# Editing a minibinder against ribosomal protein uL23

The target was uL23 from Acidithiobacillus ferrooxidans, a protein of the large ribosomal subunit.

Target sequence: MNAERKYLVLLAPVISEKSTMVQQQANQFVFKVARDATKREIRSAVEKLFEVQVLSVQTCNYLGKEKRVGRHVGRRSSWKKAYVRLAEGSSIDYGVA

The starting binder was a helical minibinder of 69 residues.

Starting sequence: SEEEEARRALVAFLERELRAFLGMLRGMRRVHARLVAEGSPAARVTAARLRRDDREVRHDRRVIRDLKQ

In silico complex, binder last:
């Protein structure tokens, strides 16, 4: 793993009604990540940035969401979604009011 | 009105997103400060990331402000 890459793979948190429910029920947080990010890279990034212990990482690719627009196929913003479950006693507080 | 309520809901959603992003940005700042203190060359990467993140925050705040007018 390129040591600098862990500072680049985590793009933004994902906030939705579904992600909020999952946070409450499973201590699970959702992030946009670089398309080529590995689970190991994502774990390292989250643990480093938020000073938490990660139990598991699952990713969801855009395999079924590609759209054809005329002659343009496959040219899209490259990101995927990561579901990150934290150890008990660890949490991420975004300062949600 | 229905339009006003939808606009208010959009603003609230965008403010939640920005707040979460700012939380992540705080983590990145802590990491950057540690890398600088250690003399790590990776501090150049985190510095560039922070400049991009700061620009994104300014853009998001502008969008929210414009929606409230």
């Amino acid at each position: 793993m390129n040591a600098e890459r862990k500072y680049l793979v985590l793009l933004a948190p994902v906030i939705s009604e579904k992600s909020t429910m999952v946070q409450q029920q499973a201590n699970q947080f959702v992030f946009k990540v670089a398309r080529d990010a590995t689970k190991r890279e994502i774990r390292s990034a989250v643990e480093k940035l938020f000073e938490v212990q990660v139990l598991s990482v699952q990713t969801c690719n855009y395999l079924g969401k590609e759209k054809r627009v005329g002659r343009h196929v496959g040219r899209r913003s490259s990101w995927k979604k990561a579901y990150v479950r934290l150890a008990e006693g660890s949490s991420i507080d975004y300062g949600v009011a | 009105s229905e339009e006003e309520e939808a606009r208010r809901a959009l603003v609230a959603f965008l403010e939640r997103e920005l707040r979460a992003f700012l939380g992540m940005l705080r983590g990145m700042r802590r990491v950057h400060a540690r890398l600088v203190a250690e003399g790590s060359p990776a501090a150049r990467v985190t510095a560039a990331r922070l400049r991009r993140d700061d620009r994104e925050v300014r853009h998001d705040r502008r969008v929210i402000r414009d929606l409230k007018q």

The site on the target combined helical residues (Glu4, Tyr7, Leu8 and Lys48 to Phe50), a short strand (Leu11 to Pro13) and loop residues (Leu10, Ile15, Glu51 and Asp93 to Ala97). The binder's first helix ran across this largely nonpolar surface, while its second lay beside the target's Glu4, Tyr7 and Leu8.

All structures and binding effects here are model predictions, and experiments might show something different. Each variant carried one edit to the binder and was compared with the reference, meaning the best design up to that point.

## Ala20His

According to the prediction, Ala20His made the binder worse at holding the target. In the first helix, histidine met the same target residues as alanine: Pro13, Ile15 and Tyr94. New contacts appeared elsewhere, but the binder's Arg16 lost its hydrogen bond to the target's Thr20. A larger, polar ring may have fitted this nonpolar spot poorly. The starting design remained the reference.

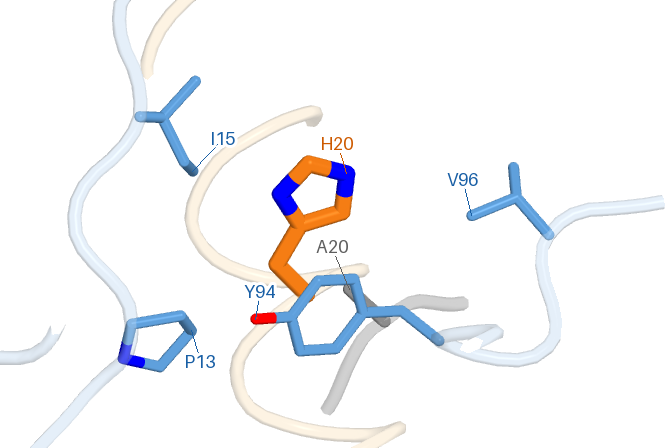
Ala20His beside the target's Pro13, Ile15, Tyr94 and Val96, with the old side chain gray, the new one orange and target residues blue. These views use one predicted model apiece and draw its polar contacts as dashes; a bond that most other predictions lack is treated as absent in the text.

## Leu35Met

I'd call Leu35Met a loser for predicted binding, and it was dropped. Leucine, late in the first helix, had rested against the target's Tyr7. Methionine is also hydrophobic but more flexible, and perhaps covered the ring less well. The variant could not be placed reliably on the target, so that explanation was only a guess.

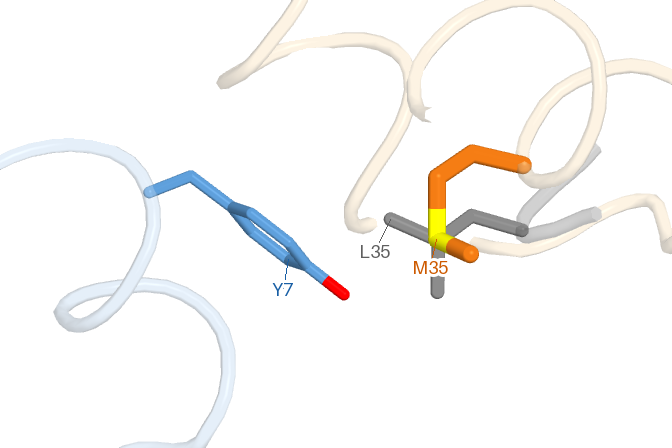
Leu35Met with the target's Tyr7.

## Arg49Trp

The takeaway for Arg49Trp was that predicted binding deteriorated sharply. From the binder's second helix, arginine had hydrogen-bonded to the backbone of the target's Tyr7 and Leu10. Its long side chain ends in several donors suited to carbonyl oxygens, an arrangement tryptophan probably could not imitate. No dependable bound structure emerged, and arginine stayed.

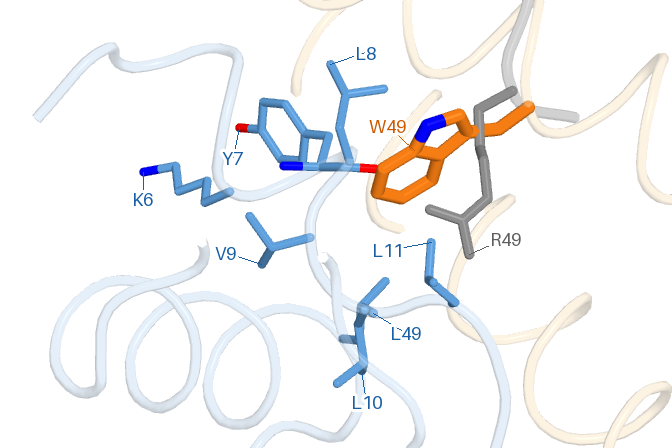
Arg49Trp, laid onto the earlier design's pose, with the target's Lys6 to Leu11 and Leu49.

## Arg16Phe

As for Arg16Phe, the binder ended up binding worse in the model. This first-helix arginine had leaned on the target's Ile15 and hydrogen-bonded to its Thr20. Phenylalanine could not supply that bond, and its ring may have been awkward to accommodate, though the variant's placement was too uncertain to tell. The edit was discarded.

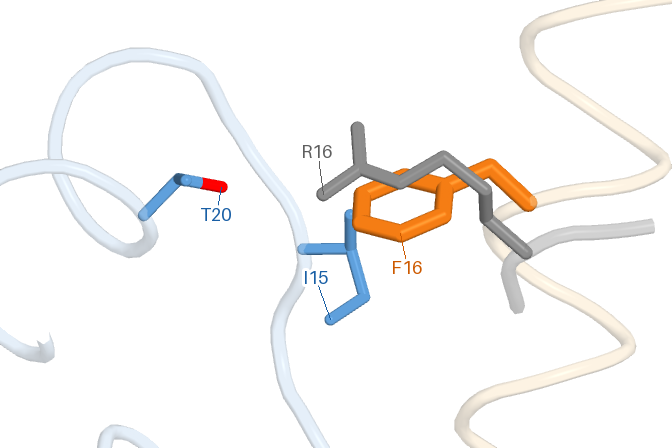
Arg16Phe with the target's Ile15 and Thr20.

## Gly27Trp

When Gly27Trp was introduced into the reference, predicted binding improved. Glycine in the first helix had only grazed the target's Leu49. Tryptophan lay against the target's Leu49, Phe50 and Glu51 and hydrogen-bonded to its Asp93 backbone. The binder's Met24 also reached the target's Leu49, while its Arg16 and Glu17 lost their grip around the target's Ile15.

Filling an empty spot probably helped, as might removing a glycine, which tends to destabilize helices. This variant became the reference.

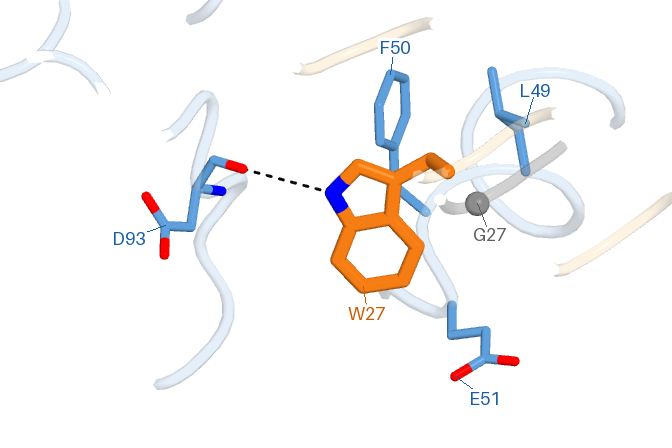
Gly27Trp with the target's Leu49, Phe50, Glu51 and Asp93.

## Val45Ile

The prediction was that Val45Ile left the binder no better or worse at holding the target. Both side chains reached from the second helix to the target's Glu4 and Leu8. Isoleucine is branched and hydrophobic like valine, and its extra carbon apparently fitted without finding a new partner. The reference kept valine.

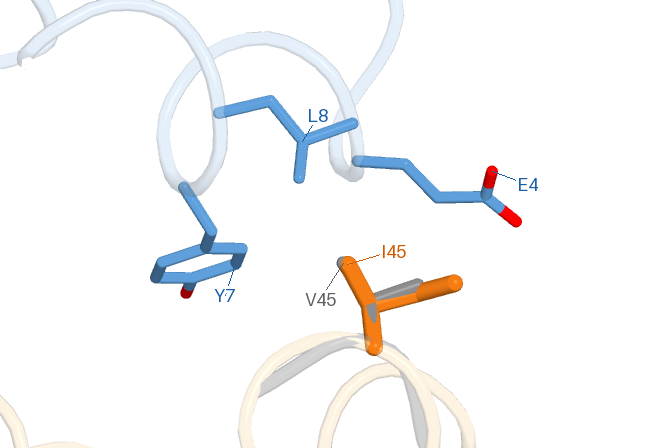
Val45Ile with the target's Glu4, Tyr7 and Leu8.

## Arg16Pro

I'd call Arg16Pro neutral for predicted binding. In this reference, arginine merely brushed the target's Ile15, and proline did likewise, while the binder's Glu17 regained contact with that residue. Arginine's hydrogen bond was already gone, so there was perhaps little left to lose. Proline usually strains a helix, but no net cost showed here. It was not adopted.

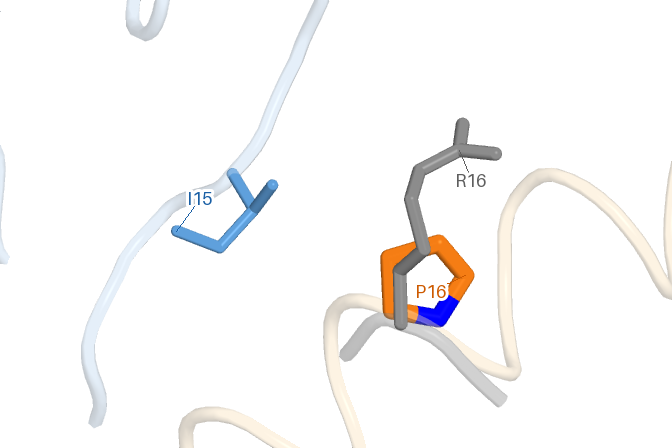
Arg16Pro with the target's Ile15.

## Trp27Val

With Trp27Val, the takeaway was that computed binding held steady. Valine kept only the contact with the target's Phe50, giving up Leu49, Glu51 and the bond to the Asp93 backbone. The binder's Met24 also slipped off the target's Leu49 and Phe50. Those losses did not explain the unchanged outcome, which suggested that the large ring was dispensable. Without a gain, however, tryptophan stayed.

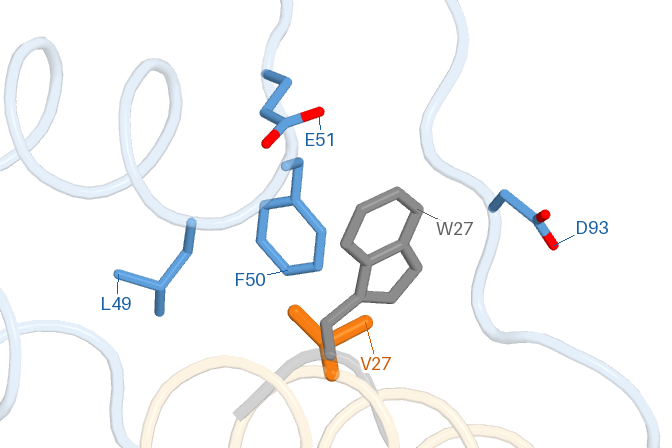
Trp27Val with the target's Leu49, Phe50, Glu51 and Asp93.

## Val45His

As for Val45His, the binder was predicted to bind far worse. Histidine still touched the target's Glu4 and added a hydrogen bond to it, but lost valine's contact with Leu8. The binder's Ala42 also parted from the target's Tyr7. Since isoleucine had been tolerated, this position seemed to need nonpolar contact more than a new polar bond. The edit was rejected.

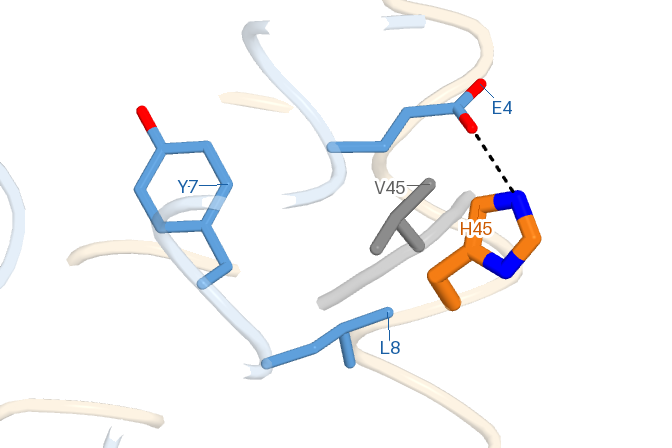
Val45His with the target's Glu4, Tyr7 and Leu8.

## Arg19Trp

When Arg19Trp entered the reference, modelled binding strengthened. Arginine, on the first helix, had made only glancing contact with the target's Tyr94, whereas tryptophan settled against its Gly95. Glycine leaves the backbone exposed, which plausibly gave the flat ring a surface to lie on. This variant, now carrying both tryptophans, became the reference.

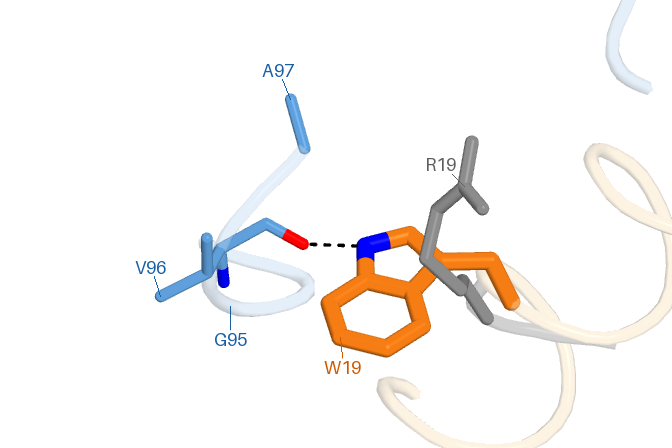
Arg19Trp with the target's Gly95, Val96 and Ala97.

## Arg26Glu

According to the model, Arg26Glu loosened the binder's hold on the target. The first-helix arginine had lightly touched the target's Tyr94 and Gly95, and glutamate made no lasting contact. A shorter, negative side chain may have been ill suited to a loop bearing backbone carbonyls and the acidic Asp93. Arginine was retained.

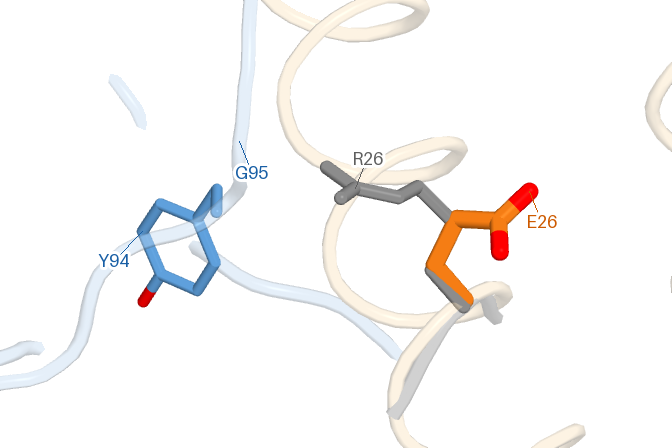
Arg26Glu with the target's Tyr94 and Gly95.

## Arg49Gln

I'd call Arg49Gln a heavy loser for predicted binding. Where arginine had bonded to the backbone of the target's Tyr7 and Leu10, glutamine left the complex without a trustworthy arrangement. Glutamine can donate hydrogen bonds, but it is shorter and uncharged. Taken with the tryptophan result, this suggested a need for arginine's combination of reach, charge and donors. The reference was unchanged.

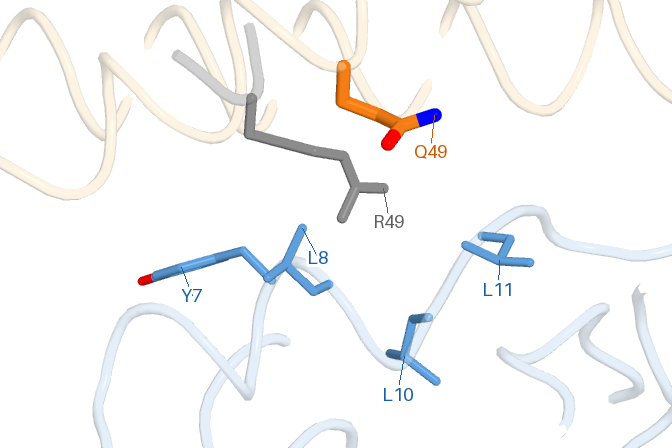
Arg49Gln with the target's Tyr7, Leu8, Leu10 and Leu11.

## Val31Leu

For Val31Leu, the takeaway was that predicted binding improved. Leucine kept valine's contacts from the first helix to the target's Tyr7 and Leu49, and also reached Lys48. Elsewhere, the binder's Trp19 gained a hydrogen bond to the target's Gly95 backbone, and its Val45 met the target's Tyr7.

The longer side chain probably filled the space better, enough to outweigh the binder's Arg34 coming near the target's Lys48, another positive charge. This variant became the reference.

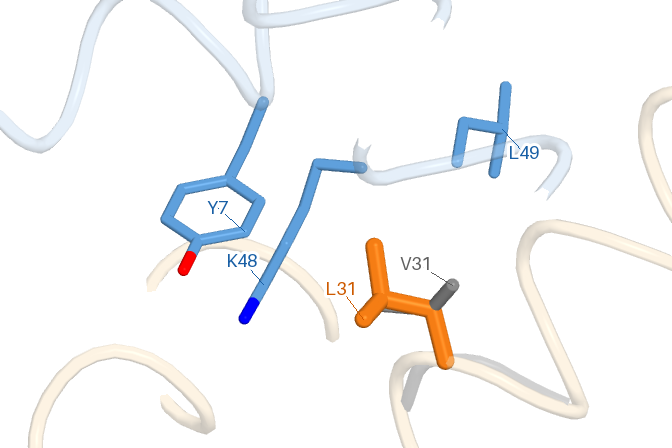
Val31Leu with the target's Tyr7, Lys48 and Leu49.

## Trp27Ala

As for Trp27Ala, the binder ended up binding about as well as before in the prediction. Alanine still touched the target's Leu49 and Phe50, though the bond to its Asp93 backbone disappeared. With valine and alanine both matching tryptophan, the earlier gain seemed to have come from replacing glycine with a nonpolar side chain, large or small. The reference kept tryptophan.

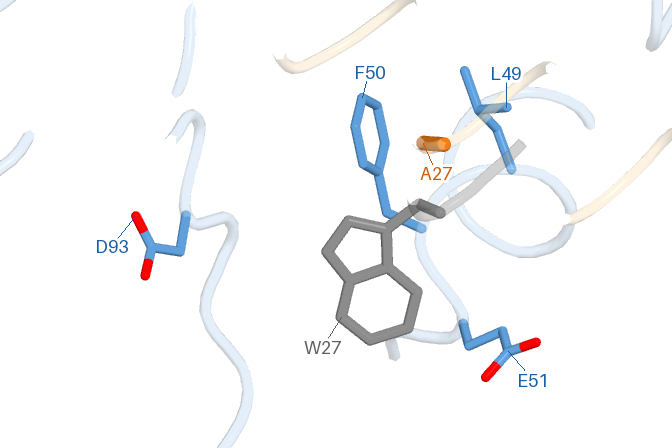
Trp27Ala with the target's Leu49, Phe50, Glu51 and Asp93.

## Met24Tyr

When Met24Tyr was introduced, predicted binding weakened greatly. Methionine had nestled from the first helix among the target's Leu10, Ala12, Pro13, Leu49 and Phe50. Tyrosine kept most of these, hydrogen-bonded to the Leu10 backbone and reached Leu11 and Tyr94. A distant salt bridge also formed.

However, the binder's Arg16 left the target's Ile15, and its Trp19 lost both the contact with the target's Tyr94 and the bond to Gly95. The rigid ring probably displaced the helix where flexible methionine had fitted. Methionine stayed.

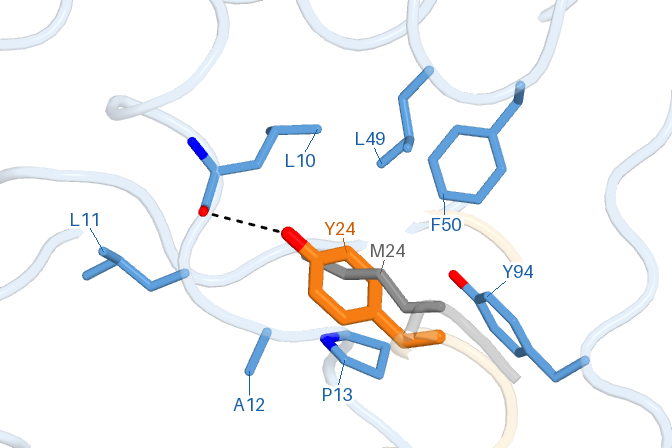
Met24Tyr with the target's Leu10 to Pro13, Leu49, Phe50 and Tyr94.

## Glu17Pro

By the prediction, Glu17Pro made the binder far worse at holding the target. Neither residue had a persistent target contact, yet the binder's Trp19 again lost its contact with the target's Tyr94 and its bond to Gly95. Proline lacks the backbone hydrogen that helices rely on and may have distorted the first helix, although the contacts did not reveal why position 16 had tolerated it. The edit was dropped.

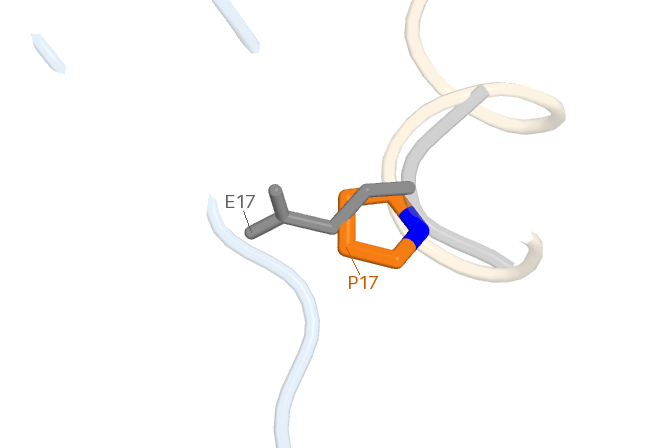
Glu17Pro, with the old binder laid onto the new pose and no target residue close enough to draw.

## Phe21Leu

I'd call Phe21Leu a loser for computed binding. Phenylalanine in the first helix had pressed against the target's Ala12, while leucine only skimmed its Leu11 and Pro13. Both are hydrophobic, so the broad ring's better coverage of the strand was the likely difference. Phenylalanine was kept.

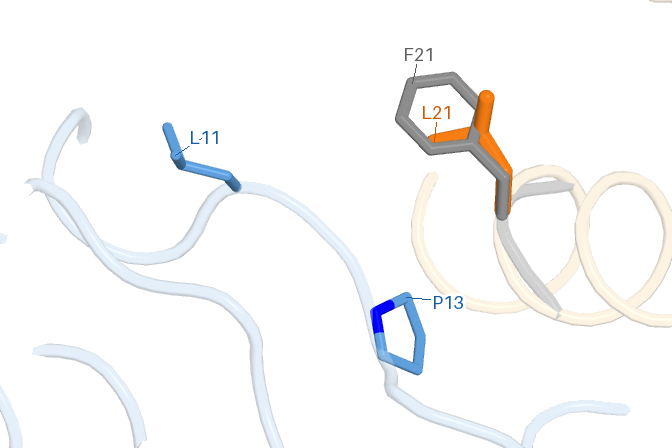
Phe21Leu, with the old binder laid onto the new pose, beside the target's Leu11 and Pro13.

## Glu17Gln

The takeaway for Glu17Gln was that predicted binding held steady. Glutamate had lacked a stable partner, whereas glutamine touched the target's Ile15 and hydrogen-bonded to its backbone. That bond may have done little more than replace one to water. Unlike proline, glutamine also suits a helix. The edit was not carried forward.

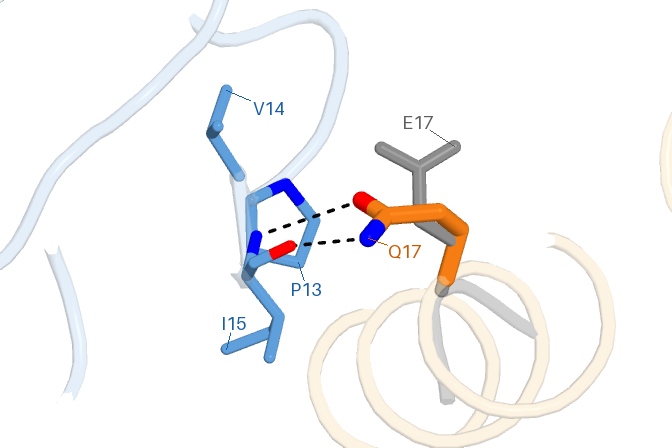
Glu17Gln with the target's Pro13, Val14 and Ile15.

## The final design

The best design combined Gly27Trp, Arg19Trp and Val31Leu. It was predicted to bind far better than the start, with a confidently modelled interface.

Final sequence: SEEEEARRALVAFLERELWAFLGMLRWMRRLHARLVAEGSPAARVTAARLRRDDREVRHDRRVIRDLKQ

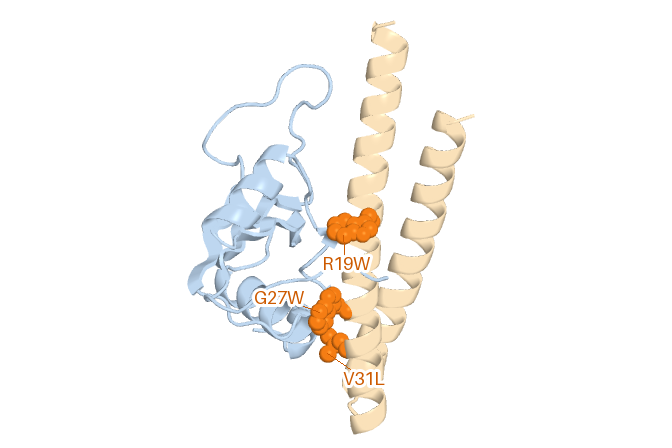
The whole final complex, with the target pale blue, the binder pale orange and the side chains that differ from the start as orange spheres.

## What this target wants from a binder

The predictions favored well-fitted nonpolar side chains along the binder's first helix: small Ala20 by the target's Pro13 and Ile15, aromatic Phe21 over its Ala12, and flexible Met24 in the hydrophobic center. Leucines at binder positions 31 and 35 covered the target's Tyr7. Binder position 27 accepted tryptophan, valine or alanine beside the target's Phe50, while the loop around the target's Gly95 favored tryptophan at binder position 19 and arginine at 26.

On the second helix, the predictions favored valine or isoleucine at 45 and, strongly, Arg49 bonding to the target's backbone at Tyr7 and Leu10.

They argued against replacing that arginine, and against histidine at binder positions 20 or 45, tyrosine at 24, glutamate at 26, glycine at 27, phenylalanine at 16 and proline at 17. An added hydrogen bond was no guarantee of better predicted binding, especially when neighboring contacts were lost.